The target is the toxin CcdB from Alphaproteobacteria.

Target sequence: MAVFSVHRIRQTAQRVVVLQYPGLDTGPALMVAPLYPAEAKLELEVVTPRVEIGGEAFLVATHLMAAVHRGDLGAAETSLAAYEYPIAKAINRLFFGI

Starting binder: MEVEISVELIGEFIVGTVSAEDERSGIPIFIHLPLPRRPELDERGRRNLRALLERAARTFAEEVEEYHRRHS

This is the structural model for those sequences.
């Protein structure tokens, strides 16, 4: 799985983005953040960057980052690699106050 | 807001969790980080992971305060 790839959780259909370097061996676990429609009343200033998927706006909820089992992810649907800068900014703000 | 942080040594992992919710908006923070453990560094690892999660909680609180300013 590539970093910034977007998948759905099989059981819930919840979209998530992979935020883990693929060369890191964490066994079956994989760090992800959920994506919520931008209309959800969850938009914070820096830690929930906006991205566009298929013409719709979503929020990357880095404050809800968690590990999931690799087997719980469906096929990759797209990539958010184009949003690397705002996603990295969110992570740096959240964890390092930058 | 009430912030809960735990850092536990579980098998080959040092596992940190932070959880809180802004009661006014209902917006939550929940972060679960299972990181590789280095037993010779357990004391430092616990301290560093707790500090990391404490900073995340502080940043979340600041972001929520800005949210309230924009939506008041």
């Amino acid at each position: 799985m590539a970093v910034f790839s977007v998948h759905r959780i099989r059981q819930t259909a919840q979209r998530v983005v992979v935020l883990q370097y693929p060369g890191l061996d964490t066994g079956p676990a994989l760090m992800v953040a959920p994506l919520y429609p931008a209309e959800a009343k969850l938009e914070l200033e820096v830690v929930t960057p906006r991205v566009e998927i298929g013409g719709e706006a979503f929020l990357v909820a880095t404050h809800l980052m968690a590990a999931v089992h690799r087997g719980d992810l469906g096929a990759a649907e797209t990539s958010l690699a184009a949003y690397e800068y705002p996603i990295a900014k969110a992570i740096n703000r959240l964890f390092f106050g930058i | 807001m009430e912030v809960e942080i735990s850092v536990e040594l579980i098998g080959e992992f040092i596992v940190g969790t932070v959880s809180a919710e802004d009661e006014r908006s209902g917006i939550p923070i929940f972060i679960h980080l299972p990181l590789p453990r280095r037993p010779e560094l357990d004391e430092r690892g616990r301290r560093n992971l707790r500090a990391l999660l404490e900073r995340a909680a502080r940043t979340f609180a600041e972001e929520v305060e800005e949210y309230h300013r924009r939506h008041s």

All structures and binding effects here are computed rather than measured, so they may be mistaken.

## Mutant 1

Q: Does changing the binder's isoleucine 31 to valine, threonine 59 to alanine and glutamate 63 to leucine disrupt its association with the target?

A: Yes, predicted association is severely disrupted, with no reliable bound structure. In the parent, here the starting binder, strand residue Ile31 touches target His63, Leu94 and Phe95. On the binder's helix, Thr59 hydrogen-bonds to the backbone of target Arg93 and Leu94, while Glu63 bonds to the backbone of target Glu45, Val46 and Val47 and forms a salt bridge with Arg93. Alanine and leucine side chains cannot make such bonds, a plausible cause, though no change is isolated.

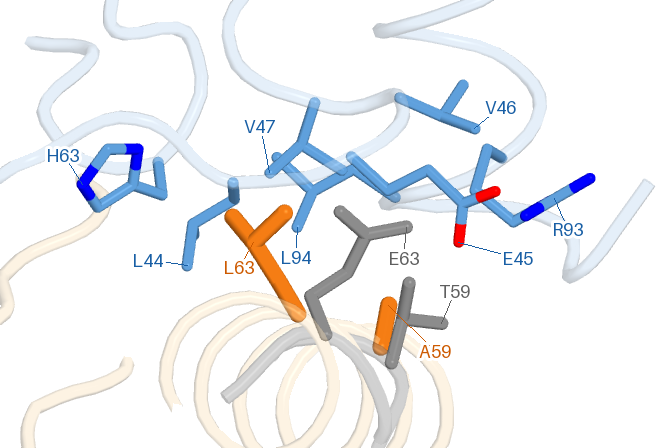
Glutamate 63 to leucine and threonine 59 to alanine, overlaid on the parent's pose near target Glu45 and Arg93, with old side chains gray, new ones orange and target residues blue. These views use one predicted model apiece and draw its polar contacts as dashes; only those that persist from model to model count as bonds in the text.

## Mutant 2

Q: What happens to binding if we change leucine 52 to arginine and alanine 56 to glutamate?

A: Predicted binding gets much weaker, and the binder cannot be placed reliably. Both positions lie on its helix: Leu52 rests against target Phe95 and Phe96, and Ala56 against Leu94 and Phe95. This oily patch probably accommodates charged groups poorly.

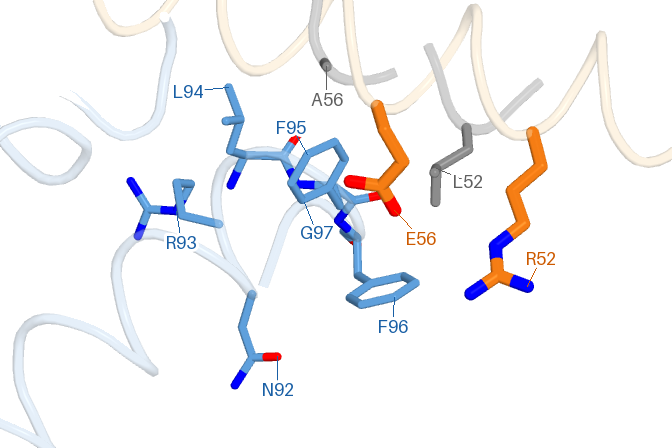
Alanine 56 to glutamate and leucine 52 to arginine, overlaid on the parent's pose by target Leu94, Phe95 and Phe96.

## Mutant 3

Q: What's the likely effect of changing leucine 52 to aspartate and alanine 56 to glutamate?

A: Likely a large loss in binding, with no dependable pose. Reversing the charge introduced beside target Phe95 and Phe96 rescues nothing. The patch may reject either charge, but both mutants contain Glu56, which could be responsible by itself.

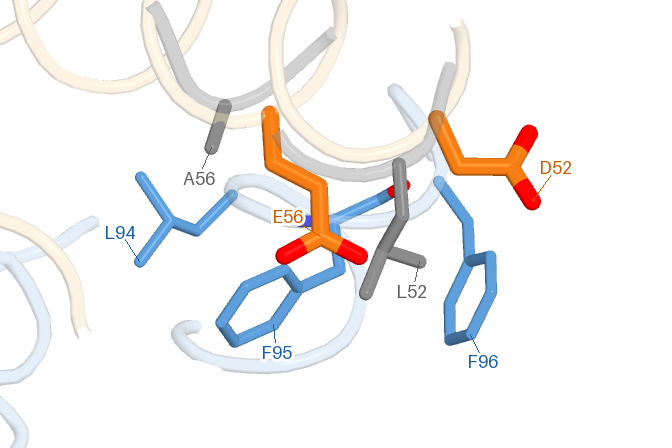
Alanine 56 to glutamate and leucine 52 to aspartate, overlaid on the parent's pose by target Leu94, Phe95 and Phe96.

## Mutant 4

Q: Is binding better after changing isoleucine 27 to valine, isoleucine 29 to glutamine and phenylalanine 30 to leucine, or not?

A: No, it's predicted to be far worse, and the docking becomes uncertain. Along the binder's third strand, Ile27 meets target Leu42, Ile29 leans on target His63, and Phe30 pairs backbones with that histidine. Polar glutamine may be a poor substitute for the nonpolar contact at 29, though the other changes could contribute.

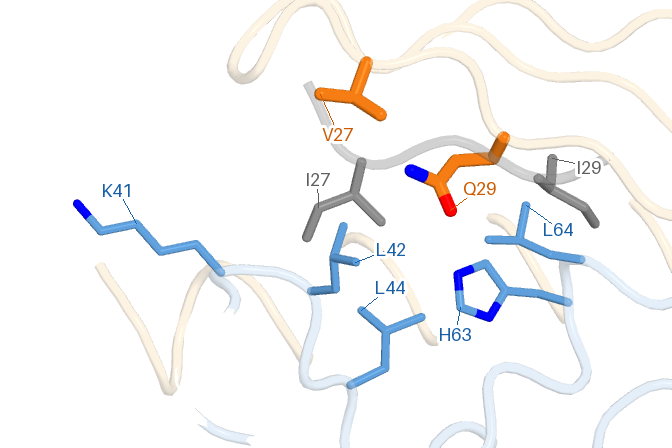
Isoleucine 27 to valine and isoleucine 29 to glutamine, overlaid on the parent's pose near target Leu42 and His63.

## Mutant 5

Q: Can you tell me whether changing isoleucine 27 to leucine, phenylalanine 30 to glycine and alanine 56 to glutamate damages the interface?

A: Yes, binding likely suffers badly, and no trustworthy complex emerges. Leucine keeps the chemistry facing target Leu42, but flexible glycine may loosen the strand paired with target His63. Glutamate again brings bulk and charge to target Leu94 and Phe95. Blame cannot be divided among them.

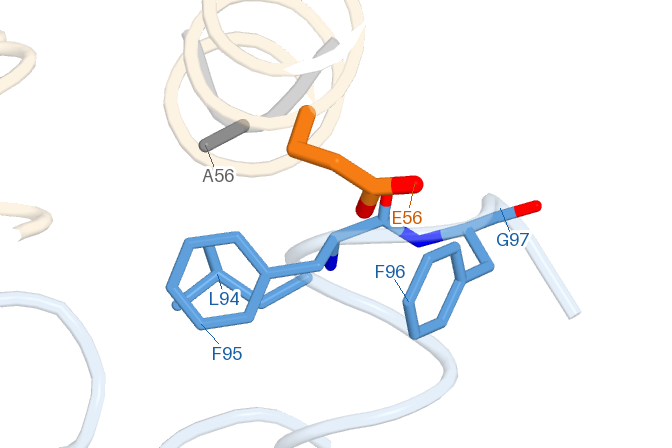
Alanine 56 to glutamate, overlaid on the parent's pose beside target Leu94 and Phe95.

## Mutant 6

Q: Does changing leucine 52 to phenylalanine and glutamate 63 to serine disrupt association?

A: Yes, modelled association is heavily disrupted, leaving the binder's position unresolved. Phenylalanine remains hydrophobic but may crowd target Phe95 and Phe96. Serine is uncharged and probably too short to replace glutamate's bonds to the target's Glu45–Val47 loop and Arg93. Either could account for the loss.

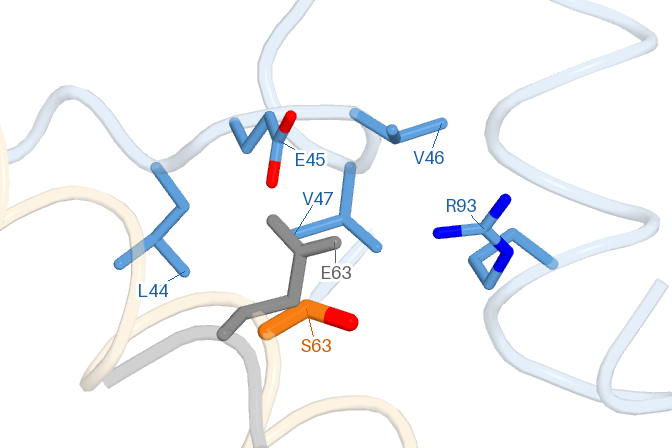
Glutamate 63 to serine, overlaid on the parent's pose near target Glu45, Val46, Val47 and Arg93.

## Mutant 7

Q: What happens to binding if we go with isoleucine 31 to methionine and alanine 56 to isoleucine?

A: It is predicted to weaken sharply, with no convincing bound arrangement. Both original residues touch target Leu94 and Phe95, and both replacements are nonpolar, so shape may be the problem. Ala56 is close enough for a backbone hydrogen bond with target Leu94, which suggests little room for a branched side chain.

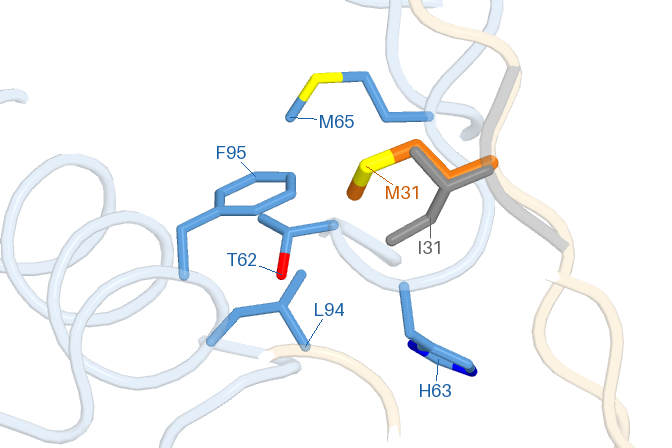
Isoleucine 31 to methionine, overlaid on the parent's pose among target His63, Leu94 and Phe95.

## Mutant 8

Q: What's the likely effect of changing phenylalanine 30 to asparagine?

A: Likely a large gain in binding, and this mutant becomes the parent. Binder Asn30 keeps the same backbone hydrogen bond with target His63, so the contacts do not explain the gain. Because this position engages the target through its main chain, a large aromatic side chain may simply be unnecessary.

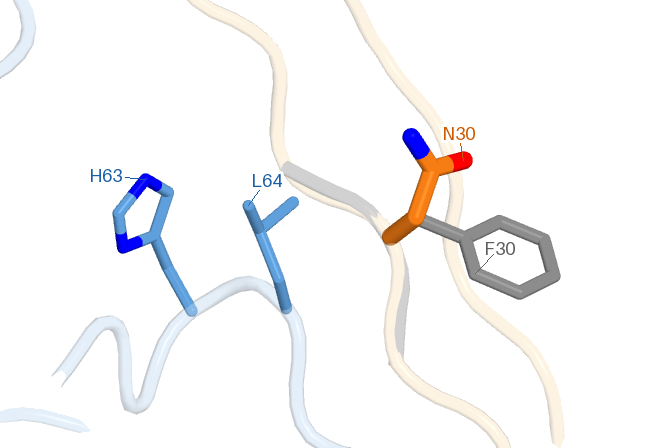
Phenylalanine 30 to asparagine, beside target His63 and Leu64.

## Mutant 9

Q: Is binding better after changing isoleucine 29 to leucine and tyrosine 67 to leucine, or not?

A: Better, yes, in the prediction, and both changes join Asn30 in the new parent. Leu29 still meets target His63, and Leu67, on the helix, takes over tyrosine's contact with target Leu44. Relative to the previous parent, binder Pro28 gains contact with target Leu64 but loses a backbone hydrogen bond to His63, and binder Glu63 sits near the like-charged target Glu45. The leucines may fit these surfaces more comfortably, but neither can be credited alone.

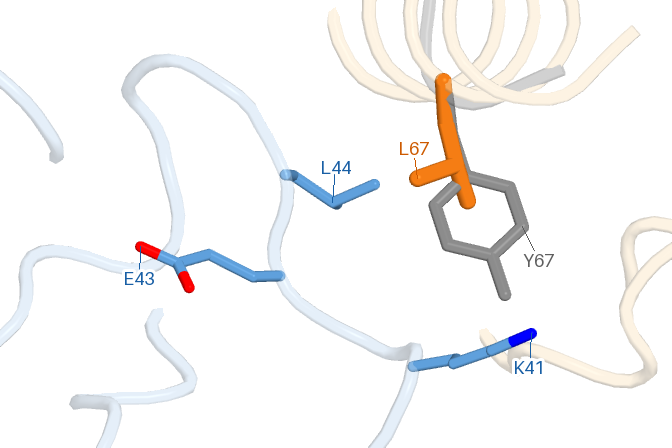
Tyrosine 67 to leucine, near target Lys41, Glu43 and Leu44.

## Mutant 10

Q: Could you tell me whether changing leucine 29 to asparagine damages the interface?

A: Yes, binding likely suffers greatly, and the model no longer settles on a pose. Asparagine is close to leucine in size, so polarity is the likely problem against target His63. Isoleucine and leucine both serve here, while glutamine appeared in another large loss.

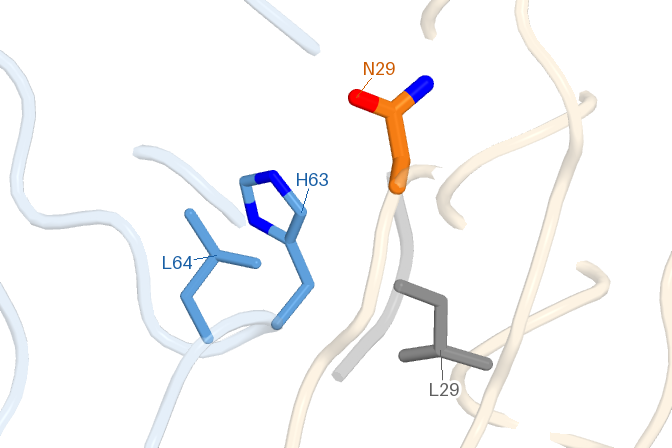
Leucine 29 to asparagine, overlaid on the parent's pose by target His63 and Leu64.

## Mutant 11

Q: Does changing leucine 29 to alanine, glutamate 63 to lysine and valine 64 to isoleucine disrupt association?

A: Yes, computed association drops steeply, and no firm placement remains. Alanine offers target His63 less surface, and lysine puts a positive charge where glutamate paired with target Arg93. Binder Val64, on the helix, only grazes target Leu44, so isoleucine seems the mildest of the three changes.

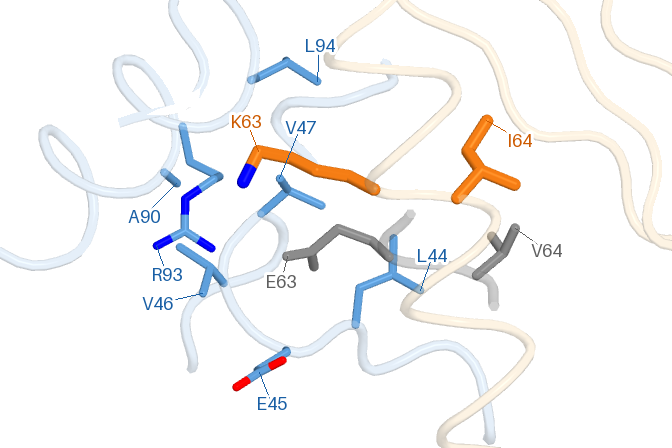
Glutamate 63 to lysine and valine 64 to isoleucine, overlaid on the parent's pose near target Leu44, Glu45 and Arg93.

## Mutant 12

Q: What happens to binding if we change only glutamate 63 to lysine?

A: Predicted binding gets far weaker, again without a credible complex. Lysine might seem a good partner for target Glu45, but it cannot accept hydrogen bonds from the loop's backbone and should repel target Arg93. Glutamate's interactions apparently outweigh the nearby like charge, which also fits the losses involving leucine and serine here.

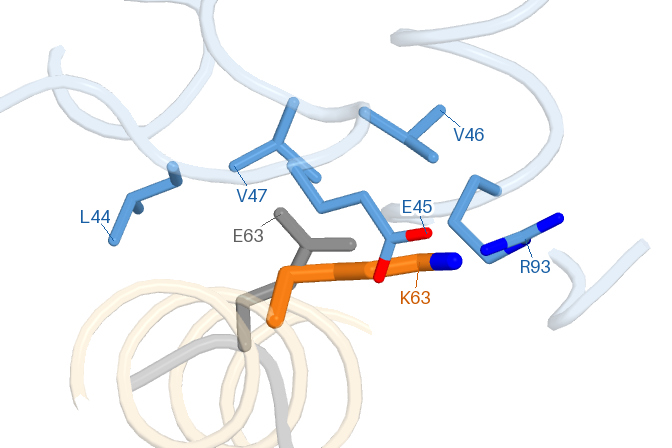
Glutamate 63 to lysine, overlaid on the parent's pose near target Glu45, Val46, Val47 and Arg93.

## Mutant 13

Q: What's the likely effect of changing isoleucine 31 to proline?

A: Likely a major loss in binding, with the bound geometry left in doubt. Ile31 fits against target His63, Leu94 and Phe95, between binder Asn30 and His32, which pair backbones with target His63 and Met65. Proline probably both distorts this strand and fills the space poorly.

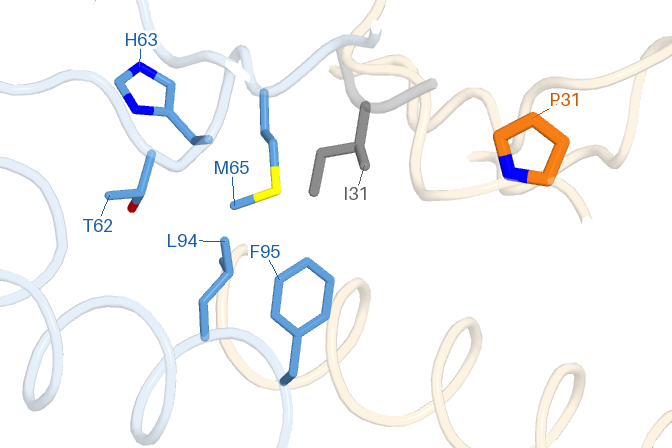
Isoleucine 31 to proline, overlaid on the parent's pose among target His63, Met65, Leu94 and Phe95.

## Mutant 14

Q: Is binding better after changing valine 64 to serine, or not?

A: No, it's predicted to be worse. Serine brushes target Leu44 just as valine does, but other contacts shift. Binder Leu67 loses target Leu44, and binder Arg70 loses its hydrogen bond to the backbone of target Glu43. Meanwhile binder Ile27 and Pro28 pick up target Leu44 and Leu42, respectively. Valine may help hold the helix's end against this loop.

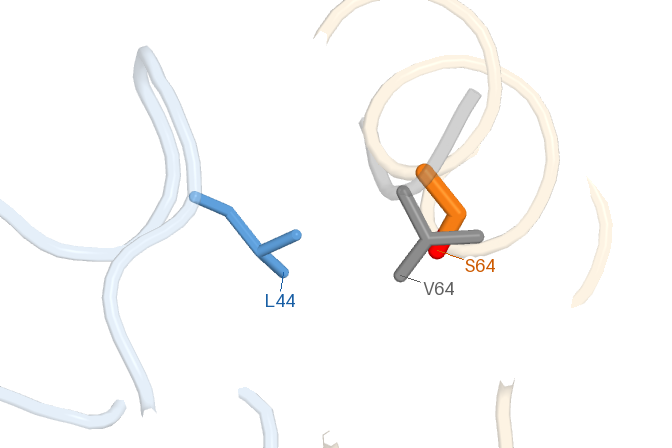
Valine 64 to serine, next to target Leu44.

## Mutant 15

Q: Can you tell me whether changing arginine 55 to leucine, alanine 56 to isoleucine and threonine 59 to methionine damages the interface?

A: Yes, binding likely suffers severely, and the binder has no dependable position. Leucine replaces arginine's long reach across target Phe95 and Phe96, and isoleucine may crowd target Leu94. Methionine lacks threonine's hydroxyl for bonding to the backbone of target Arg93 and Leu94. Extra hydrophobic bulk appears no substitute for fit, though the individual effects are unknown.

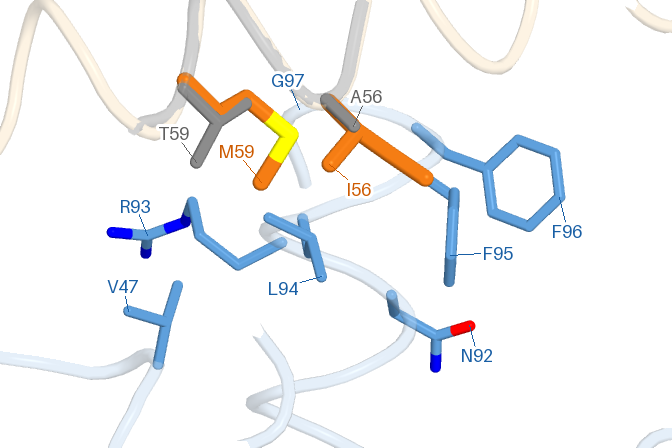
Threonine 59 to methionine and alanine 56 to isoleucine, overlaid on the parent's pose near target Arg93, Leu94 and Phe95.

## Mutant 16

Q: Does changing leucine 41 to glutamine, asparagine 48 to methionine and histidine 68 to asparagine disrupt association?

A: No, association is predicted to improve, and all three changes are kept. Position 41 lies in a binder loop, and 48 and 68 on the helix. None touches the target consistently before or after, so the contacts offer no explanation. An effect on the binder's own fold is possible.

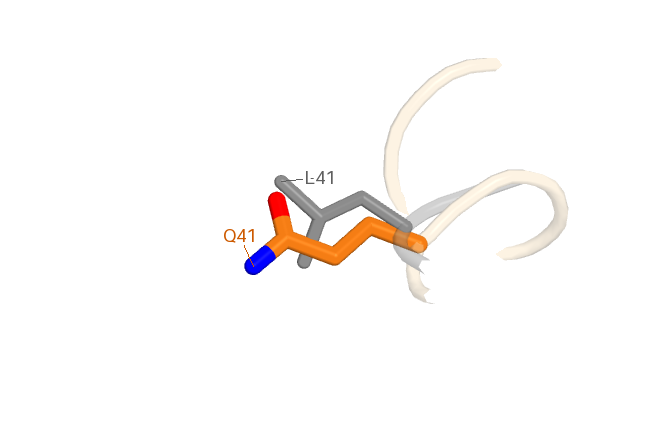
Leucine 41 to glutamine, with no target residue close enough to be drawn.

## What the target wants

The best design is mutant 16, which carries Leu29, Asn30, Gln41, Met48, Leu67 and Asn68. It is predicted to bind far better than the starting binder, with a confidently modelled interface.

Final binder: MEVEISVELIGEFIVGTVSAEDERSGIPLNIHLPLPRRPEQDERGRRMLRALLERAARTFAEEVEELNRRHS

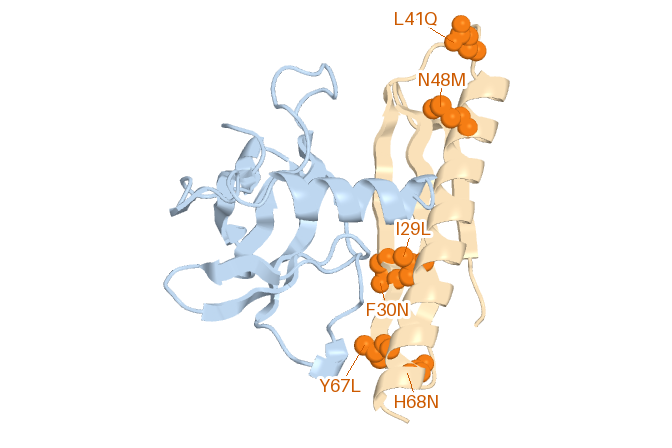
The final complex, with the target pale blue, the binder pale orange and side chains that differ from the start shown as orange spheres.

The predictions favor a binder strand that pairs backbones with target His63 and Met65 through positions 30 and 32. They prefer asparagine to phenylalanine at 30, leucine or isoleucine at 29, and isoleucine at 31. Asparagine at 29 and proline at 31 are each enough to cause a large predicted loss.

On the binder's helix, they favor keeping Leu52, Arg55 and a small Ala56 against target Leu94, Phe95 and Phe96, with Thr59 bonding to the adjacent target backbone. Charge at 52 or 56 and extra bulk on this face look best avoided, although that evidence comes only from combined changes.

Further along, they favor glutamate at binder position 63, linking the target's Glu45–Val47 backbone with Arg93, and strongly disfavor lysine there. Beside target Leu44, they favor nonpolar side chains, with valine rather than serine at 64 and leucine serving well at 67.